Target, a fungal guanylate kinase: MAPLPPTTNPIIISGPSGVGKGTLYKLLLERHPSVFCTSISHTTRDPRPGETRDVDYYYTDMATFEKMIEEGGFVEHAKFGGNRYGTSRKMIEEMQGKGRVVVLDIEMEGVKQIHASPLSARYIFISPPSPALETLEKRLRGRGTEKEESIQKRLAQAKNEIEYSKTEGVHDIVIVNDDLEAAYKEMEDFIFGRGQKTQEQDARDGGKAGESVLD

Starting minibinder, 72 residues: MSDRERFEREYREVYARADELDKGYLKHLYEAVNNYEALKRFGYLFRRIHRGMSPEVRRFIAKWLRIFLGDV

This is the structural model for those sequences.
Amino acid sequence: MAPLPPTTNPIIISGPSGVGKGTLYKLLLERHPSVFCTSISHTTRDPRPGETRDVDYYYTDMATFEKMIEEGGFVEHAKFGGNRYGTSRKMIEEMQGKGRVVVLDIEMEGVKQIHASPLSARYIFISPPSPALETLEKRLRGRGTEKEESIQKRLAQAKNEIEYSKTEGVHDIVIVNDDLEAAYKEMEDFIFGRGQKTQEQDARDGGKAGESVLD
Amino acid sequence: MSDRERFEREYREVYARADELDKGYLKHLYEAVNNYEALKRFGYLFRRIHRGMSPEVRRFIAKWLRIFLGDV
Repeated sequence: MAPLPPTTNPIIISGPSGVGKGTLYKLLLERHPSVFCTSISHTTRDPRPGETRDVDYYYTDMATFEKMIEEGGFVEHAKFGGNRYGTSRKMIEEMQGKGRVVVLDIEMEGVKQIHASPLSARYIFISPPSPALETLEKRLRGRGTEKEESIQKRLAQAKNEIEYSKTEGVHDIVIVNDDLEAAYKEMEDFIFGRGQKTQEQDARDGGKAGESVLD
Repeated sequence: MSDRERFEREYREVYARADELDKGYLKHLYEAVNNYEALKRFGYLFRRIHRGMSPEVRRFIAKWLRIFLGDV
């Protein structure tokens, strides 16, 4: 029997475009489908044939959606394809109550927003190998499909994400994705509470040995 | 033919076959491809909100996000 995570706090995965975080995200869900789940969004669109209410989406009208915005009921919301979509705090709490761990692929601005909210979460940043910006630049230029101006904008955004990722207290772990299976194992070990990283981090920061490893 | 020209050609074909909801996603992508921040935001939304797209539209969007962003 596979071990269970020590907490049902949601997992926040972030990282610059092209780093492979989507693949890591997908592997986690595929290998532990009874433990992890994706979020169920609220939407203002009508259900399509074959969709199931409360499984595919929480369907709501625009007035109700806007009221939820006003009441602070979404950890994030967006307009997408002509409709509104949002991740509610209540949905995350309901999944936690069922013993499930919600996994969210979240960009830097979303990470900042979630940190400002009362939601307790565990934060994972996926990084390219050092030197990180040079590695991303080589990958972007190697495609040969973009103007220099576009490449510079993408590098500037990636620089901001990487610099933000080094901010004290933002991410619980930074995982370098050089080898996919090694990165996945490191991520899995963190999520399932391997403990050694907390002791190692405490030693670097002057922490105490033997402290609890997890939030 | 450049990736942008291929995108344009495939976009028109997929769009013509799409229902009104999927046309909404396709139009959003089409507008987003001209601006990296918009495209990155679109990719983020797509990874979370792709349920309910037709298989053809989902594959088209995933393909071109992979080409333009690398990893979706």

All structures and outcomes here are computed, not measured. The target's site has an aromatic patch (Y57, F80, Y85) bordered by R45 and R48, an acidic stretch (E76, D105, E107), and a loop (P16, S17, G18) near a helix bearing R154, Q157 and E161. The binder lays its third helix across these regions, supported by its second helix and tail. Each mutant makes swaps in the baseline, the best binder so far.

## Mutant 1

Problem: Would replacing the baseline with the Y44S mutant improve predicted binding?

Solution: Yes, an improvement. On the binder's third helix, Y44 hydrogen-bonds to target E76 and leans against I106 and E107. Serine instead bonds to the backbone of target D105. A small polar group may fit this acidic stretch more comfortably than a bulky ring. Y44S enters the baseline.

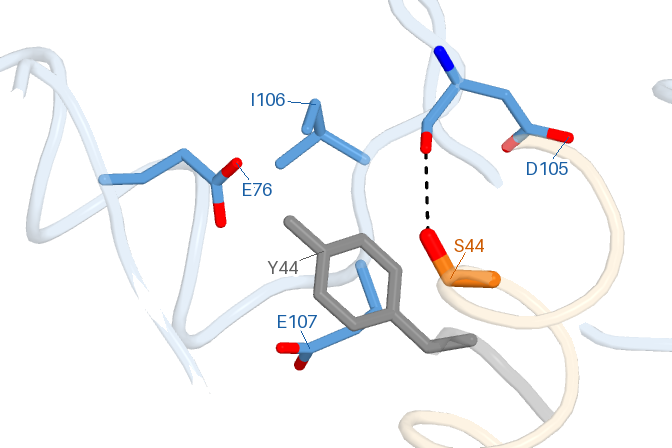
Y44S beside target E76, D105, I106 and E107, with the old side chain gray, the new one orange and target residues blue. In every panel, a dashed line is a polar contact in that particular model; the text follows the consensus of the predictions, so the two can differ.

## Mutant 2

Problem: How does H28V with Y36D rate as a modification to predicted binding?

Solution: Very harmful, most likely. Binder H28 touches target F80 and bonds to the G81 backbone, while binder Y36 meets target S17, R154 and Q157. The mutant cannot be placed reliably, so its contacts are unknown. Losing both rings may loosen the second and third helices' hold together. The baseline stays.

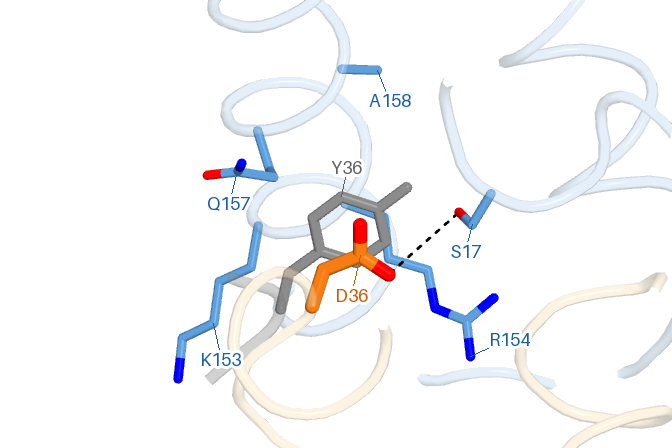
Y36D with target S17, R154, Q157 and A158.

## Mutant 3

Problem: True or false: H50F is expected to outperform the baseline in binding?

Solution: False, it is expected to underperform badly. Binder H50, on the third helix, only grazes target Y57, and the phenylalanine version finds no convincing bound arrangement. So faint a contact does not explain so large a loss. H50 stays.

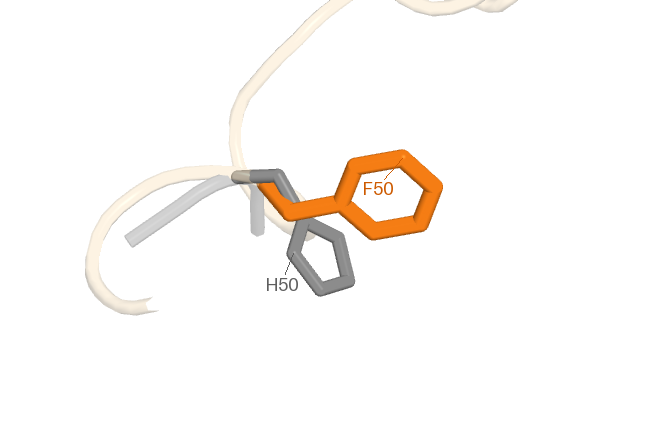
H50F laid onto the earlier design's pose, with no target residue near enough to draw.

## Mutant 4

Problem: Does D3N with I49H enhance modelled binding?

Solution: Yes, it enhances modelled binding greatly. Binder I49 rests against target Y57, F80 and Y85. Histidine keeps that company and adds a hydrogen bond to Y57, plausibly suiting a patch with both rings and hydroxyls. On the first helix, N3 gives up the aspartate's contact with target T145. Both swaps are kept, though this mutant alone cannot divide the credit.

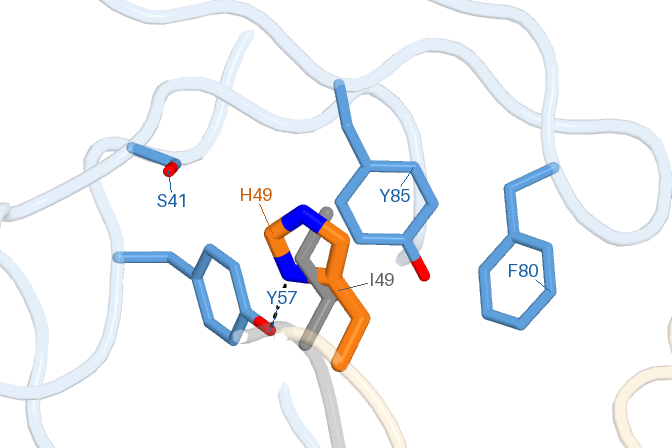
I49H among target S41, Y57, F80 and Y85.

## Mutant 5

Problem: Do D19P and K40R confer better predicted recognition of the target?

Solution: No, predicted recognition is essentially unaffected. Proline in the binder's loop removes a salt bridge to target R48. At binder position 40, arginine preserves the lysine's bridge to target E161 and also reaches P16. The effects may cancel, or both may be small. Neither swap is kept.

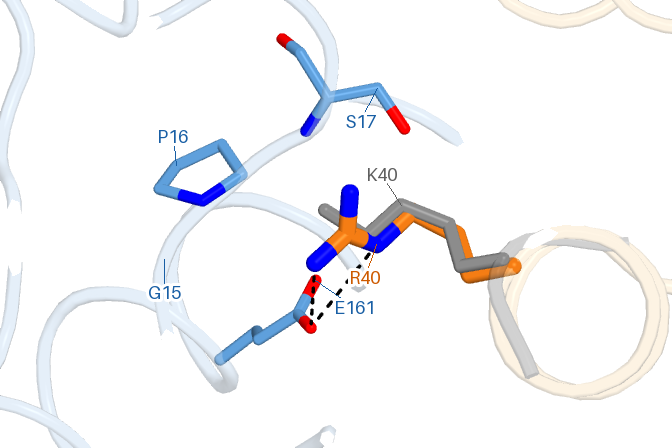
K40R near target P16, S17 and E161.

## Mutant 6

Problem: Is predicted binding stronger or weaker with N3D?

Solution: Neither, it is about equal. Binder N3 has no lasting target contact, and the restored aspartate sits near the similarly charged target E146. Since undoing D3N costs little, the gain in mutant 4 appears to come from I49H. The baseline keeps N3.

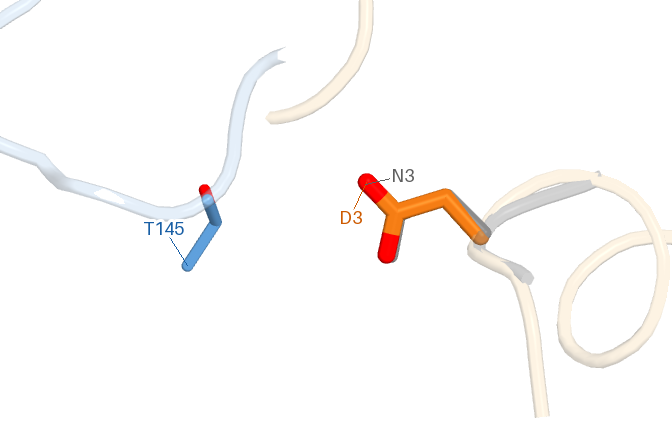
N3D near target T145, with the old binder laid onto the new pose.

## Mutant 7

Problem: Would adopting H28S, R41N and H49Y improve predicted binding?

Solution: No, a setback. Binder S28 still bonds to the target's G81 backbone but leaves F80. Binder N41 loses the arginine's contacts, including a salt bridge to target E107. Binder Y49 stays in the aromatic patch but bonds to target S41 instead of Y57. Any of these could be costly, and none is kept.

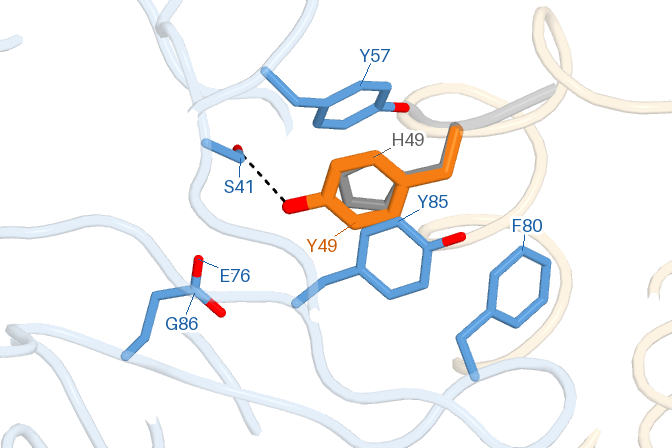
H49Y among target S41, Y57, F80 and Y85.

## Mutant 8

Problem: How do N3W and E37L rate for predicted binding?

Solution: Neutral, most likely. Tryptophan at the previously unengaged binder position 3 merely brushes target T145. On the third helix, E37 has a backbone hydrogen bond with target Q157, whereas leucine rests against that residue. Extra hydrophobic bulk seems to buy little at these margins, and the baseline stands.

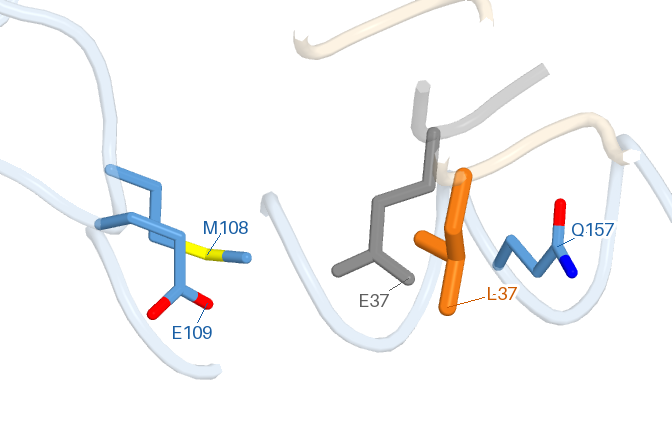
E37L near target M108, E109 and Q157.

## Mutant 9

Problem: True or false: E37S would beat the baseline in computed binding?

Solution: False, the two would roughly tie. The backbone hydrogen bond between binder E37 and target Q157 fades to a glancing contact with serine. Together with the leucine result, this suggests that the glutamate is dispensable. The swap is not carried forward.

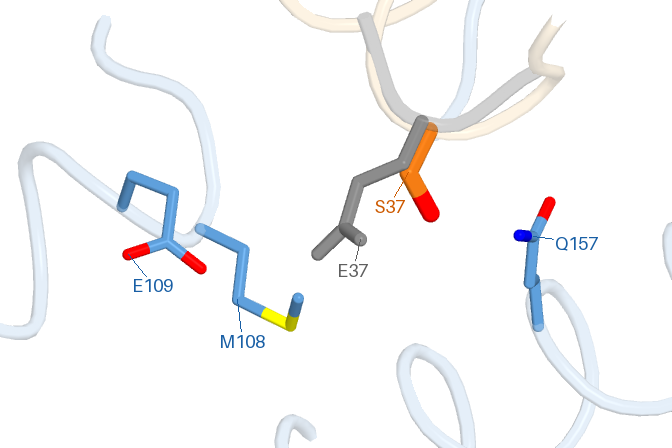
E37S near target M108, E109 and Q157.

## Mutant 10

Problem: Does L21T enhance predicted binding?

Solution: No, predicted binding is practically unaltered. On the binder's second helix, L21 lies against target R45 and R48. Threonine leaves the former but stays against the latter and hydrogen-bonds to it, perhaps an even trade. L21 remains.

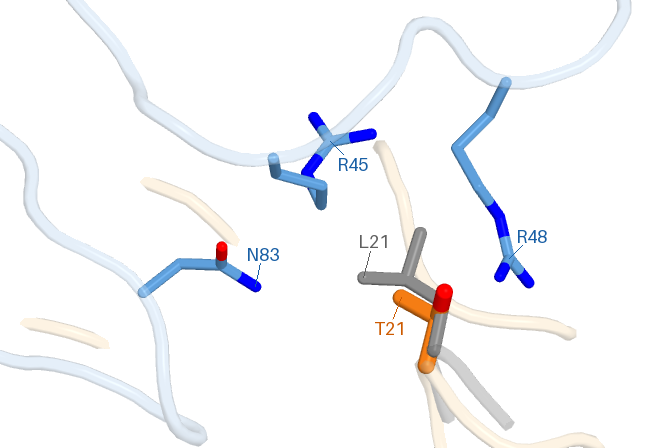
L21T beside target R45, R48 and N83.

## Mutant 11

Problem: Does Y36R improve modelled recognition of the target?

Solution: No, modelled recognition worsens. Binder Y36 lies along target R154 and Q157. Arginine loses Q157 and puts a positive charge beside the positive R154, so repulsion and poorer packing are both plausible causes. The aspartate in mutant 2 also fares poorly, though alongside another swap, hinting that the ring itself matters. Y36 stays.

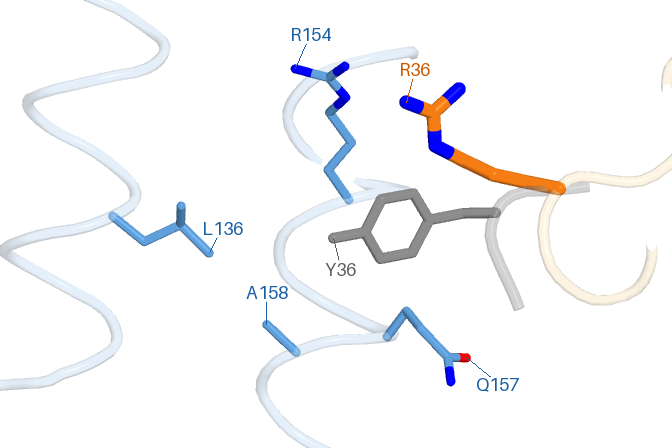
Y36R near target L136, R154, Q157 and A158.

## Mutant 12

Problem: Which word fits the expected binding of H28D, stronger or weaker?

Solution: Neither, it is about equal. Aspartate loses the histidine's contact with target F80 but keeps the bond to the G81 backbone. Elsewhere, binder R51 gains a salt bridge to target D56. The ring seems expendable here, perhaps because the hydrogen bond survives. The baseline is unchanged.

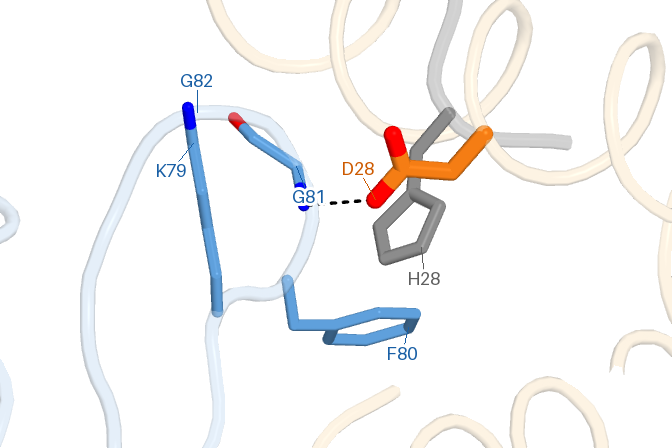
H28D beside target K79, F80, G81 and G82.

## Mutant 13

Problem: Would trading the baseline for the D19L, R48K and F68L mutant improve predicted binding?

Solution: No, a setback. Binder L19 loses the salt bridge to target R48. The binder's own R48 holds target E76 and T87, which lysine abandons for the D105 backbone. Binder F68 skims target R154, while leucine there makes a backbone bond with target R143. Losing the D19 bridge is tolerated in mutant 5, which casts some suspicion on R48K without isolating it. All three are dropped.

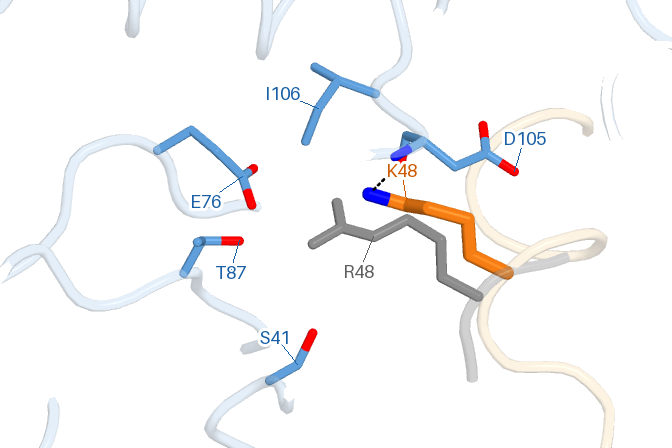
Binder R48K near target E76, T87 and D105.

## Mutant 14

Problem: How do H28D, K40E and D71I together rate for predicted binding?

Solution: Beneficial, most likely. Binder D28 again leaves target F80 and retains the G81 bond. Binder E40 trades the salt bridge to target E161 for a like-charge approach, yet settles against P16 and S17, bonding to the serine's backbone and side chain. In the tail, I71 stays against target S17 and G18 but loses a bond to the G18 backbone. Binder R47 also gains a bond to target S17.

A closer grip on this loop may outweigh the repulsion. H28D is neutral alone, so the gain probably involves K40E, D71I or the combination. All three enter the baseline.

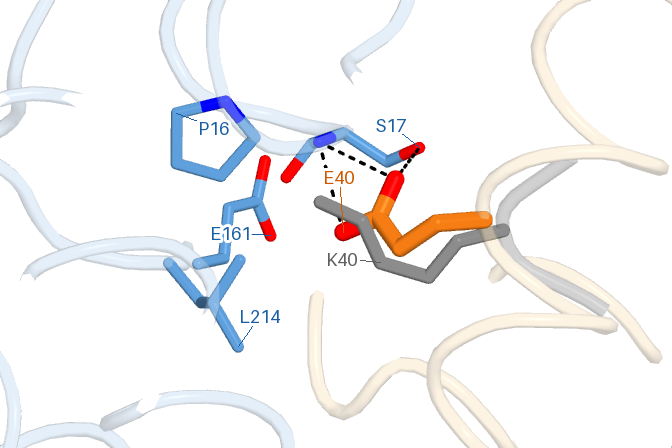
K40E beside target P16, S17 and E161.

## Mutant 15

Problem: True or false: E40T with L45V is predicted to bind better than the baseline?

Solution: False, it is predicted to bind far worse. Binder T40 loses the glutamate's hold on target P16 and S17 and touches E107 instead. Binder V45 still meets target A78 and F80, as leucine does. Binder R47 and H49 also lose their bonds to target S17 and Y57, respectively. The shorter side chains may reseat the third helix, but neither can be blamed alone. Both swaps are dropped.

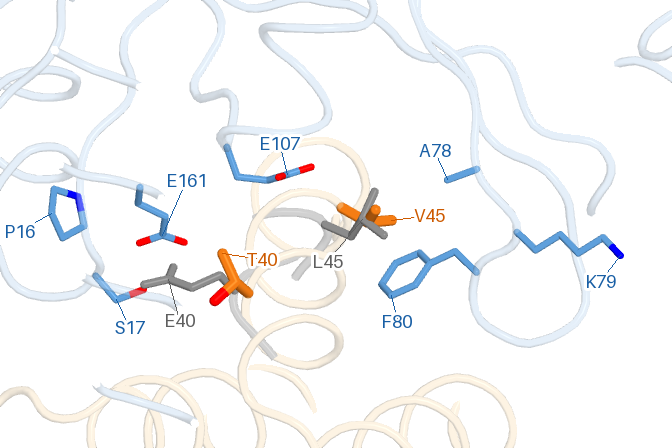
E40T and L45V with target P16, S17, A78, F80 and E107.

## What the target wants

The best design is mutant 14, predicted to bind far better than the start. It carries D3N, H28D, K40E, Y44S, I49H and D71I.

Final sequence: MSNRERFEREYREVYARADELDKGYLKDLYEAVNNYEALERFGSLFRRHHRGMSPEVRRFIAKWLRIFLGIV

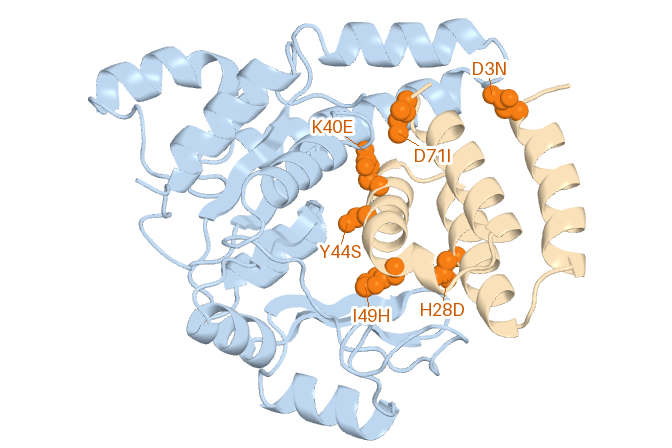
The final complex, with the target pale blue, the binder pale orange and side chains that differ from the start as orange spheres.

The predictions favor an interface carried by the binder's third helix. The clearest preferences are a small polar serine at 44 by the acidic stretch, a histidine at 49 that fits the aromatic patch and bonds to target Y57, and a tyrosine at 36 against target Q157. Combined swaps lend less direct support to binder E40 at the target's S17 loop, binder L45 against target A78 and F80, and binder R41 and R48 paired with target E107 and E76.

On the second helix, binder position 28 accepts histidine or aspartate, each bonding to target G81. Binder D22 and Y25 also contact the target but are untested. Binder positions 3, 21 and 37 tolerate the swaps tried.

The predictions disfavor arginine at binder position 36 and phenylalanine at 50, despite that position's slight contact. They also advise caution with swaps that remove the arginine salt bridges or shorten positions 40 and 45 together.